This is a nanobody design problem, worked one step at a time. The target is T6SS immunity protein Tdi1 domain-containing protein, from Streptococcus; the sequence may be one domain of it. All the structures and outcomes here are computed, and no experiment has tested them.

Target sequence: MSFFNLFKKQKETELFAHFLRKFPPGKQISNISAEQLANYNHRLPQELQDFLLQHGERELADGLLTIINPKDYQGTLNAWLGQDTLDRIPLFKTAFGDLIYYRHLDDTTSDIALLDIHYRQTPVLAYQWQDFFSQLALEDQFTTDLLKQPLYQEAVKSLGPLAPNECYFFTPALVFGGSEQADYLDKGDLLVHHHILQNAV
Starting nanobody: QVQLVESGGGLVQAGGSLRLSCAASGISISRNEMAWYRQDPGKQRALVARIAVFGMTKYDDSVKGRFTISRDNAKNTVHLQMNSLKPEDTAVYYCNALLNQNGQDYWGQGTQVTVSS

Computed backbone of the complex, before any changes:
């Protein structure tokens, strides 16, 4: 192993360490196996595969963010995107049912995007996947605005904690005139809610 | 309806500065990727700078260190600060918003930037 390759691996390990200090790992929900990730070989960087293997499906920061098994969310993500692909790889879910996913664009180009189920958009978050962990996720605005931490705290208080397959959402949905306020919150099965929103006009 | 209106272009001497503004209506810039493109006569539009929804930026190599894209979510406005301008920066500059609705995006009318030597 070359000396430069060792330095590169150490820097990438430190990158995840900073992220996990801000979003401390909670109890593991389930394992993620190398067999389950095999379809993402040549798409998902080995560093991200190792991250998933090491942590499994796991709540971060008391459930504000969750590391997910990509296989369980690939179907719903593909439905939102209108394409059957392995080049869009879900890595995290938020407490409000959004997905954060890796985009394999070509052999040298990748980025990180958000599936915003409530506004029905898929904006790019970071233009290199490392910058998501080293810069964007460490910003206070990521926690307060994207993850909606203040509203999350109200949701836990009024509706109780989420089961692993649940998310909070808005009733009525935001696209039908709902509001991002605690009085409009409900909770339920994440994949069912994705299906409902996907079929909303 | 979505509308993007650019302003701030004009004629400037090499080494000078301009600040372009893009006022958006009908969309929230806080939830969309915003960008500035340039167009030379007879050519396709080329990316100059982009800003992701939570502030990550990317620049064409030719403008790095001289141009800065920024946004003001409260005013629903995107800016391009153009410093150390060169005659090669002469082009029509367009504001762009990209929505993930079947690749739909929106463009402003463009603003001319002319840099004299």
């Amino acid at each position: 192993m070359s000396f430069f390759n060792l330095f590169k691996k150490q820097k990438e390990t430190e990158l995840f360490a900073h992220f996990l200090r801000k979003f401390p790992p909670g109890k593991q929900i389930s394992n993620i196996s190398a067999e389950q990730l095999a379809n993402y070989n040549h798409r998902l960087p080995q560093e991200l595969q190792d991250f998933l293997l090491q942590h499994g499906e796991r709540e971060l920061a008391d459930g504000l963010l969750t590391i997910i098994n990509p296989k369980d969310y690939q179907g719903t993500l593909n439905a939102w995107l209108g394409q059957d692909t392995l080049d869009r790889i879900p890595l995290f879910k938020t407490a409000f049912g959004d997905l954060i996913y890796y985009r394999h664009l070509d052999d040298t180009t990748s980025d990180i995007a958000l599936l915003d189920i409530h506004y029905r958009q898929t904006p790019v978050l970071a233009y290199q996947w490392q910058d998501f962990f080293s810069q964007l996720a460490l910003e206070d605005q990521f926690t307060t605005d994207l993850l909606k931490q203040p509203l999350y705290q109200e949701a836990v208080k009024s509706l109780g904690p989420l089961a692993p397959n649940e998310c909070y959402f808005f009733t009525p949905a935001l696209v039908f005139g709902g509001s991002e306020q605690a009085d409009y919150l409900d909770k339920g099965d994440l994949l069912v809610h994705h299906h409902i929103l996907q079929n909303a006009v | 309806q979505v509308q993007l209106v650019e302003s701030g272009g004009g004629l400037v001497q090499a080494g000078g500065s301009l600040r372009l503004s893009c006022a958006a209506s009908g969309i929230s810039i806080s939830r969309n990727e915003m960008a500035w493109y340039r167009q030379d006569p007879g050519k396709q539009r080329a990316l100059v700078a982009r800003i992701a929804v939570f502030g990550m930026t990317k620049y064409d190599d030719s403008v790095k260190g001289r141009f800065t894209i920024s946004r003001d979510n409260a005013k629903n406005t995107v800016h391009l600060q153009m410093n150390s301008l060169k005659p090669e920066d002469t082009a029509v500059y367009y504001c762009n918003a990209l929505l993930n609705q079947n690749g739909q995006d929106y463009w402003g009318q463009g603003t001319q930037v002319t840099v004299s030597s």

Residues are numbered sequentially along each chain, so the nanobody numbers do not follow an antibody scheme. In the model, the nanobody sits on the target loop from Tyr119 to Tyr127 and on the helix residues beside it. Most of the contact comes from CDR2. Its Arg50, Ala52 and Lys58 pack against the target's Tyr127, and the backbone of Ala52 also hydrogen-bonds to that tyrosine. Val53 rests on Pro123, Phe54 sits among Leu125, Leu136 and Leu146, and Met56 covers Ala126, Asp131, Gln135 and Leu136. From CDR1, Arg31 packs on Tyr119 and forms a salt bridge with Glu180, while Glu33 hydrogen-bonds to Tyr127. CDR3 adds only light contact.

In each step, mutations are made to the parent, meaning the best design so far. A mutant replaces the parent only if it is predicted to bind better.

Q: The first mutation is V53Y, in CDR2. Val53 is a small nonpolar residue resting on the target's Pro123. May I ask you to tell me whether the V53Y variant is predicted to bind the target less or more avidly than the parent?

A: Less avidly, by the prediction, so the parent stays. Tyr53 actually reaches more of the target: Leu114, Pro123, Leu125 and Leu146. Asn100 and Gln101 in CDR3 also pick up contacts. The contacts therefore don't explain the loss, and a longer contact list is no guarantee of better predicted binding.

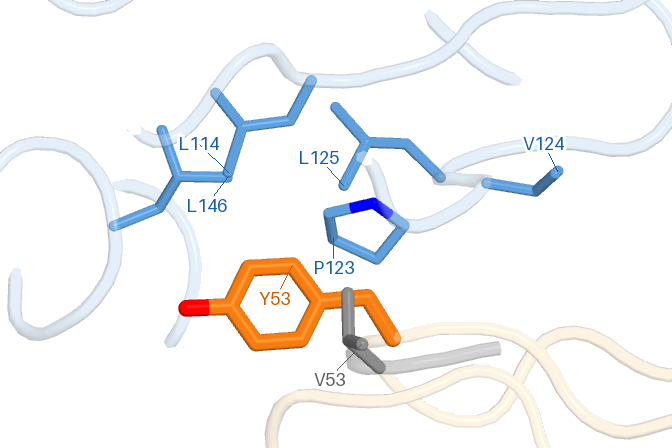
Close-up of V53Y, with the old side chain in gray, the new one in orange, and the target's Leu114, Pro123, Val124, Leu125 and Leu146 in blue. Each close-up shows one of several predicted models, with close polar atoms joined by dashes; some don't hold up in repeat predictions, and the text doesn't count them.

Q: Next comes R50S, also in CDR2. Arg50 lays its long, charged side chain against the target's Tyr127. What's the predicted binding verdict on R50S?

A: Unfavorable: much weaker predicted binding, and the parent stays. The model no longer settles on a trustworthy placement, so no new contacts can be read. Serine is short and uncharged, and probably cannot replace arginine's cover over the tyrosine ring.

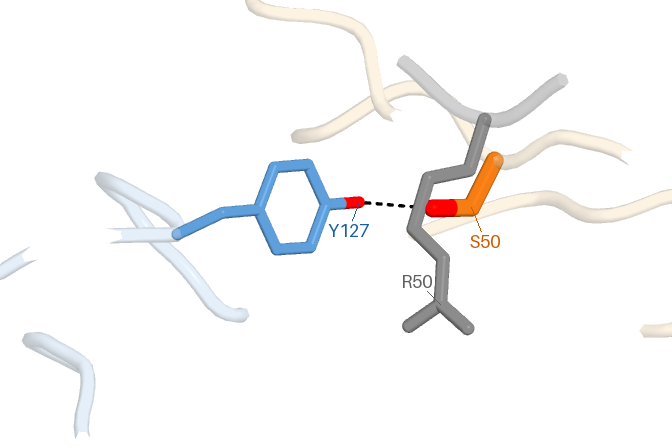
Close-up of R50S beside the target's Tyr127.

Q: T57L changes a CDR2 residue that only grazes the target's Tyr127. Is T57L a predicted upgrade?

A: No, a large predicted downgrade, and the parent is kept. Again the nanobody has no reliable position on the target. So slight a contact doesn't explain so large an effect; the swap of a small polar residue for a greasy one may matter in some way the contacts don't show.

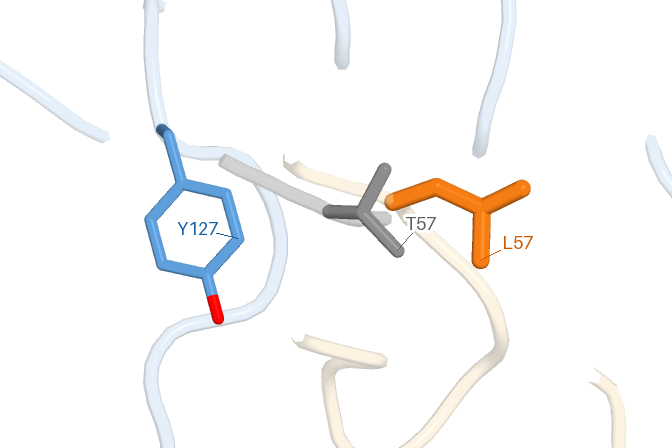
Close-up of T57L beside the target's Tyr127.

Q: Now two CDR2 residues change together, R50Q + F54Q. Arg50 packs on the target's Tyr127, and Phe54 on its Leu125, Leu136 and Leu146. Does the pair make this a weaker binder of the target, by prediction?

A: Yes, far weaker, and the parent stays. The modelled complex loses its dependable pose. One mutation removes a positive charge and the other puts a polar side chain where an aromatic ring met leucines. Either could plausibly hurt, but this pair cannot divide the blame.

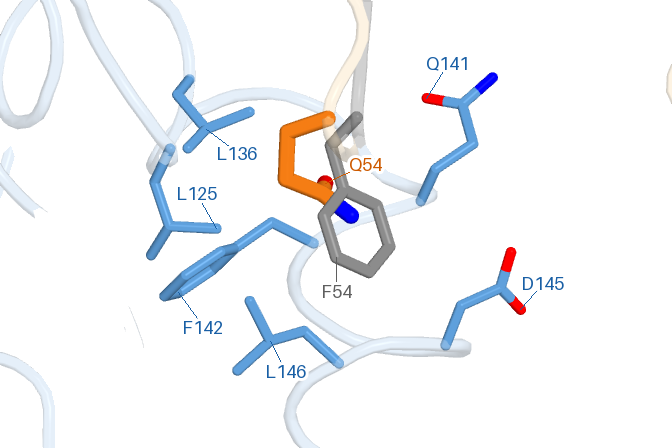
Close-up of F54Q, laid onto the earlier design's pose, with the target's Leu125, Leu136, Gln141, Phe142, Asp145 and Leu146.

Q: N100L moves to CDR3, where Asn100 lightly touches the target's Arg120 and Thr122. Would the binder be expected to bind better or worse after N100L?

A: Worse, apparently, so the parent is unchanged. Leu100 packs on Pro123, and neighboring Gln101 now packs on Arg120. Even so, the prediction falls, perhaps because leucine gives up asparagine's ability to hydrogen-bond.

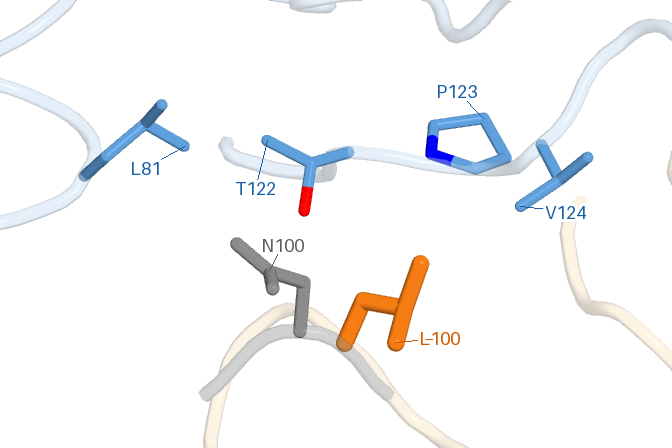
Close-up of N100L, with the target's Leu81, Thr122, Pro123 and Val124.

Q: Three mutations arrive at once: R31V + N32S in CDR1 and T57F in CDR2. Arg31 packs on the target's Tyr119 and salt-bridges Glu180, Asn32 brushes Gln121, and Thr57 brushes Tyr127. Is predicted binding worse or better with the trio?

A: Much worse, and the parent stays. No believable pose survives from which to read contacts. Valine cannot form arginine's salt bridge, which may contribute, but the three effects cannot be separated.

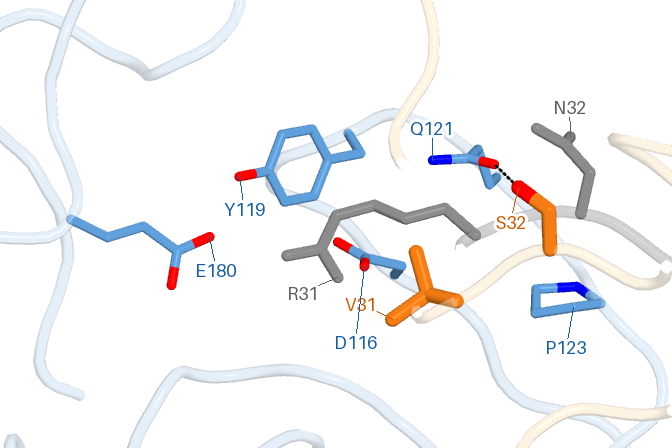
Close-up of R31V and N32S, with the target's Asp116, Tyr119, Gln121, Pro123 and Glu180.

Q: K58I + L99T pairs a CDR2 change with a CDR3 change. Lys58 packs on the target's Tyr127; Leu99 makes slight contact with Gln121. May I ask you to tell me whether this variant is predicted to bind less or more avidly than the parent?

A: Far less avidly, so the parent remains. The model cannot place the variant with confidence. Isoleucine lacks lysine's charge, a possible factor, but the step doesn't show which mutation does the damage.

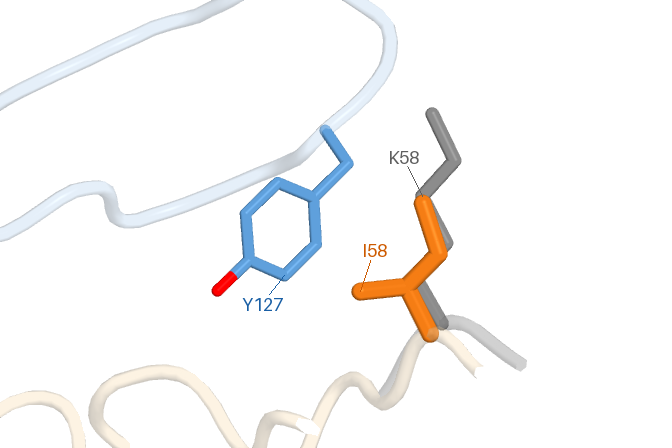
Close-up of K58I beside the target's Tyr127.

Q: R31S tests CDR1's arginine alone, the residue that packs on the target's Tyr119 and salt-bridges Glu180. What's the predicted verdict on R31S?

A: Unfavorable: weaker predicted binding, and the parent holds. Ser31 keeps only a faint touch on Gln121. The likely reason is simple: serine is too small and has no charge with which to keep the salt bridge.

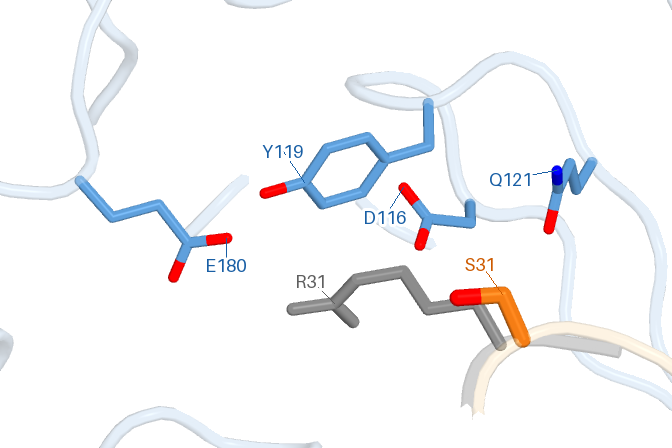
Close-up of R31S, with the target's Asp116, Tyr119, Gln121 and Glu180.

Q: R31M changes the same arginine, with the same contacts to Tyr119 and Glu180, to a long but uncharged residue. Is R31M a predicted upgrade?

A: No, a severe predicted downgrade; the parent stays. The pose is no longer reliable. Methionine keeps much of the length, so length alone seems not to be enough, and the missing positive charge is a likely part of the problem.

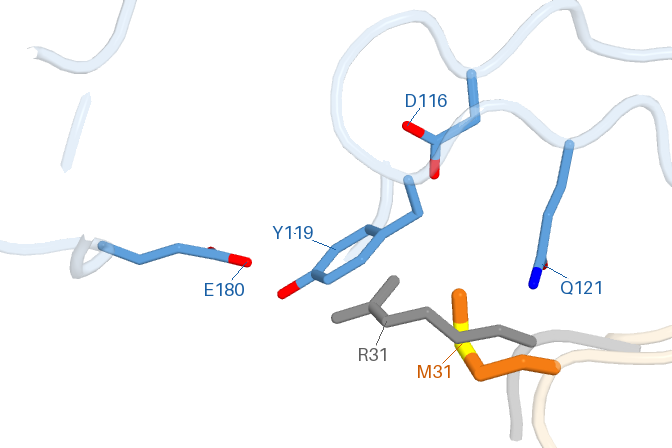
Close-up of R31M, with the target's Asp116, Tyr119, Gln121 and Glu180.

Q: R50E + V53Y alters two CDR2 positions. Arg50 packs on the target's Tyr127 and Val53 on Pro123. Does the pair make a weaker binder, by prediction?

A: Yes, much weaker, and the parent is kept. There is no trustworthy pose to inspect. V53Y alone already lowers the prediction, though less severely. R50E reverses a charge and may add to the harm, but it isn't tested alone.

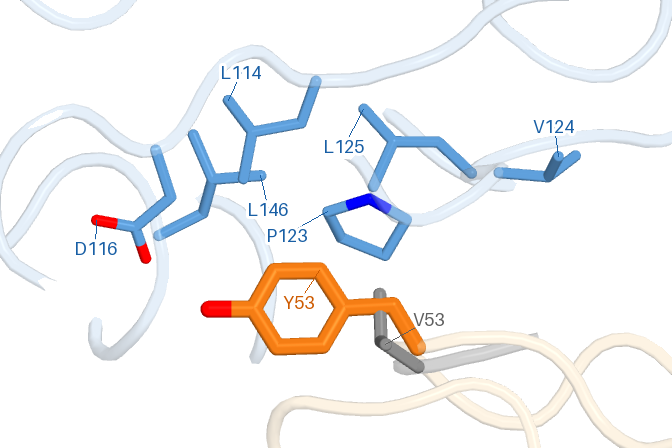
Close-up of V53Y from this pair, with the target's Leu114, Asp116, Pro123, Val124, Leu125 and Leu146.

Q: N32T + F54Y + Q101T touches all three CDRs. Asn32 grazes the target's Gln121, Phe54 packs on Leu125, Leu136 and Leu146, and Gln101 has no lasting contact. Would the binder be expected to bind better or worse?

A: Better, by prediction, and all three mutations carry forward into a new parent. Tyr54 still packs on Leu125 and Leu146, Thr101 lightly meets Thr122, and Thr32 has no steady contact. Tyrosine keeps the aromatic ring, which fits the result, but the gain belongs to the trio.

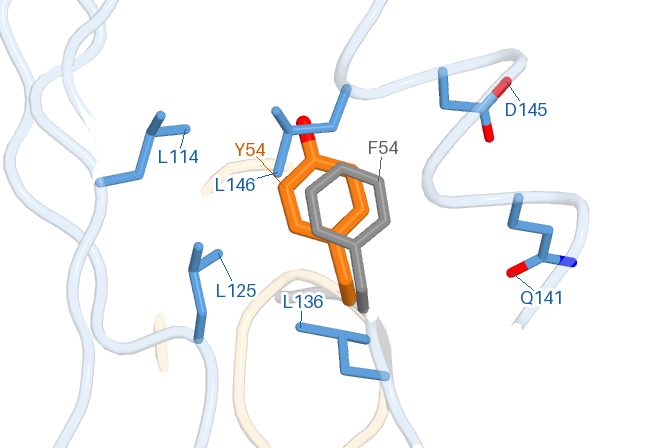
Close-up of F54Y, with the target's Leu114, Leu125, Leu136, Gln141, Asp145 and Leu146.

Q: On this new parent, R50N + T57P + N102Q changes two CDR2 residues and one in CDR3. Arg50 packs on the target's Tyr127, Thr57 barely reaches it, and Asn102 has no steady contact. Is predicted binding worse or better?

A: Far worse, so the parent stays. The variant has no dependable pose. Asparagine is shorter than arginine and uncharged, which may weaken the cover over Tyr127, though the other two mutations could also be at fault.

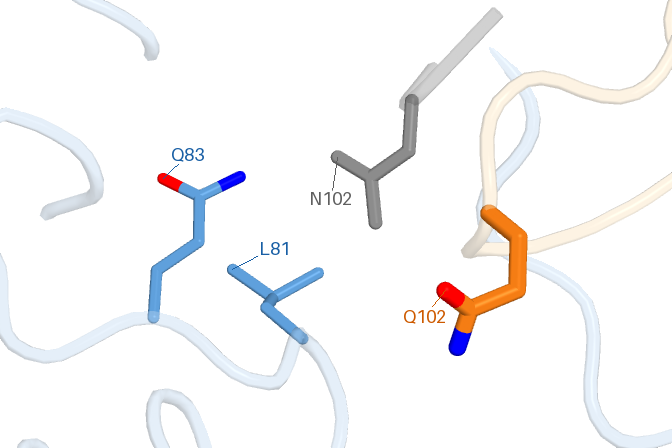
Close-up of N102Q, laid onto the earlier design's pose, with the target's Leu81 and Gln83.

Q: K58E swaps a positive charge for a negative one in CDR2, at a residue packing on the target's Tyr127. May I ask you to tell me whether the K58E variant is predicted to bind less or more avidly than the parent?

A: More avidly, by the prediction, and Glu58 joins the parent. It packs on Tyr127 just as Lys58 does, so the listed contacts don't explain the gain. The change of charge is the obvious difference, but how it helps is unclear.

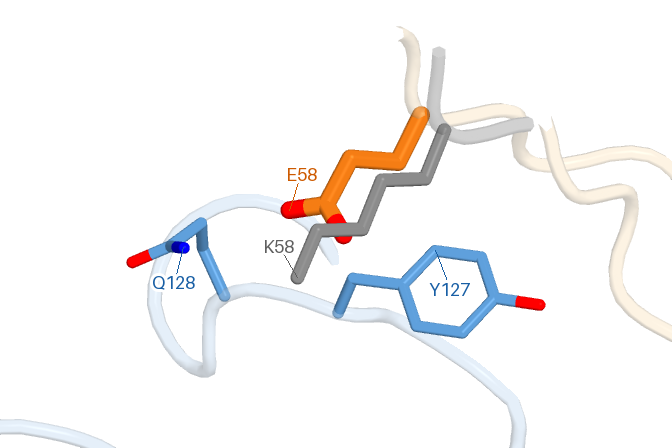
Close-up of K58E, with the target's Tyr127 and Gln128.

Q: N100I returns to CDR3. In the current parent, Asn100 packs on the target's Gln121, and its side chain hydrogen-bonds to the backbone of Thr122. What's the predicted verdict on N100I?

A: Unfavorable: much weaker predicted binding, with the parent unchanged. Ile100 packs on Gln121 and Thr122, but the hydrogen bond is gone. A nonpolar side chain cannot replace it, which is the likely cost.

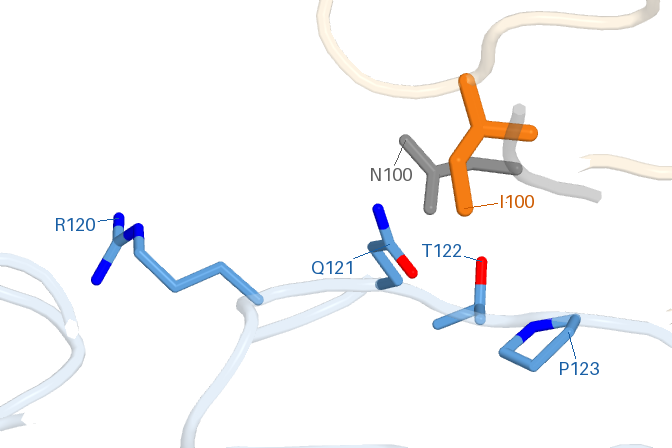
Close-up of N100I, with the target's Arg120, Gln121, Thr122 and Pro123.

Q: L99D + N100S changes two CDR3 neighbors. Leu99 has no steady contact; Asn100 packs on the target's Gln121 and hydrogen-bonds through its side chain to the backbone of Thr122. Is the pair a predicted upgrade?

A: Yes, a predicted upgrade, and both mutations are carried forward. Ser100 packs on Thr122 and hydrogen-bonds to it twice, once through its own backbone and once from its side chain to Thr122's backbone. Serine is small yet still polar, which suits this spot. Asp99 has no steady contact, and its share of the gain is unknown.

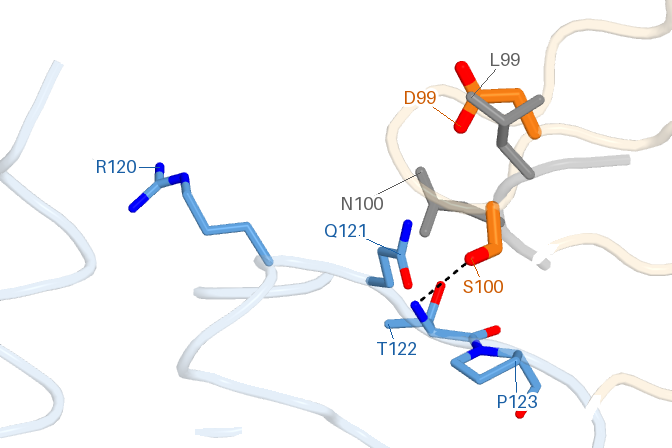
Close-up of N100S and L99D, with the target's Arg120, Gln121, Thr122 and Pro123.

The last parent is the overall best, predicted to bind far better than the start. It carries N32T + F54Y + K58E + L99D + N100S + Q101T.

Final nanobody: QVQLVESGGGLVQAGGSLRLSCAASGISISRTEMAWYRQDPGKQRALVARIAVYGMTEYDDSVKGRFTISRDNAKNTVHLQMNSLKPEDTAVYYCNALDSTNGQDYWGQGTQVTVSS

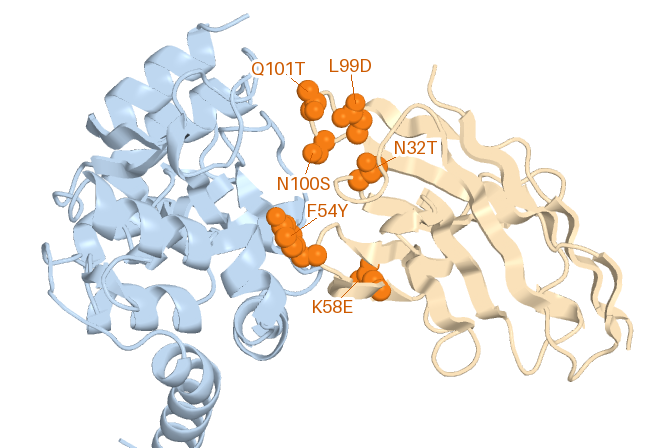
The whole final complex, with the target in pale blue, the binder in pale orange, and the side chains that differ from the start shown as orange spheres.

Q: What does this target want from a binder?

A: The predictions favor a CDR2 that covers Tyr127 and reaches the nearby leucines. Keep arginine at 50: every replacement tried there comes out far worse, though only serine is tested alone. Keep a small nonpolar valine at 53, over Pro123, since tyrosine lowers the prediction despite its extra contacts. At 54, favor an aromatic side chain against Leu125 and Leu146; tyrosine appears in a winning trio and glutamine in a failing pair. Leave threonine at 57, where leucine alone does great harm. At 58, glutamate is favored over lysine, while isoleucine fails alongside another mutation.

In CDR1, keep arginine at 31. In the final model it packs on Tyr119, hydrogen-bonds to Gln121 and salt-bridges Asp116, and no uncharged replacement does as well. In CDR3, position 100 wants a small polar residue that can hydrogen-bond to Thr122; leucine and isoleucine both lower the prediction, and serine's gain is shared with L99D. Glu33, Ala52 and Met56 also hold contacts, but no step tests them, so the safest course is to leave them alone.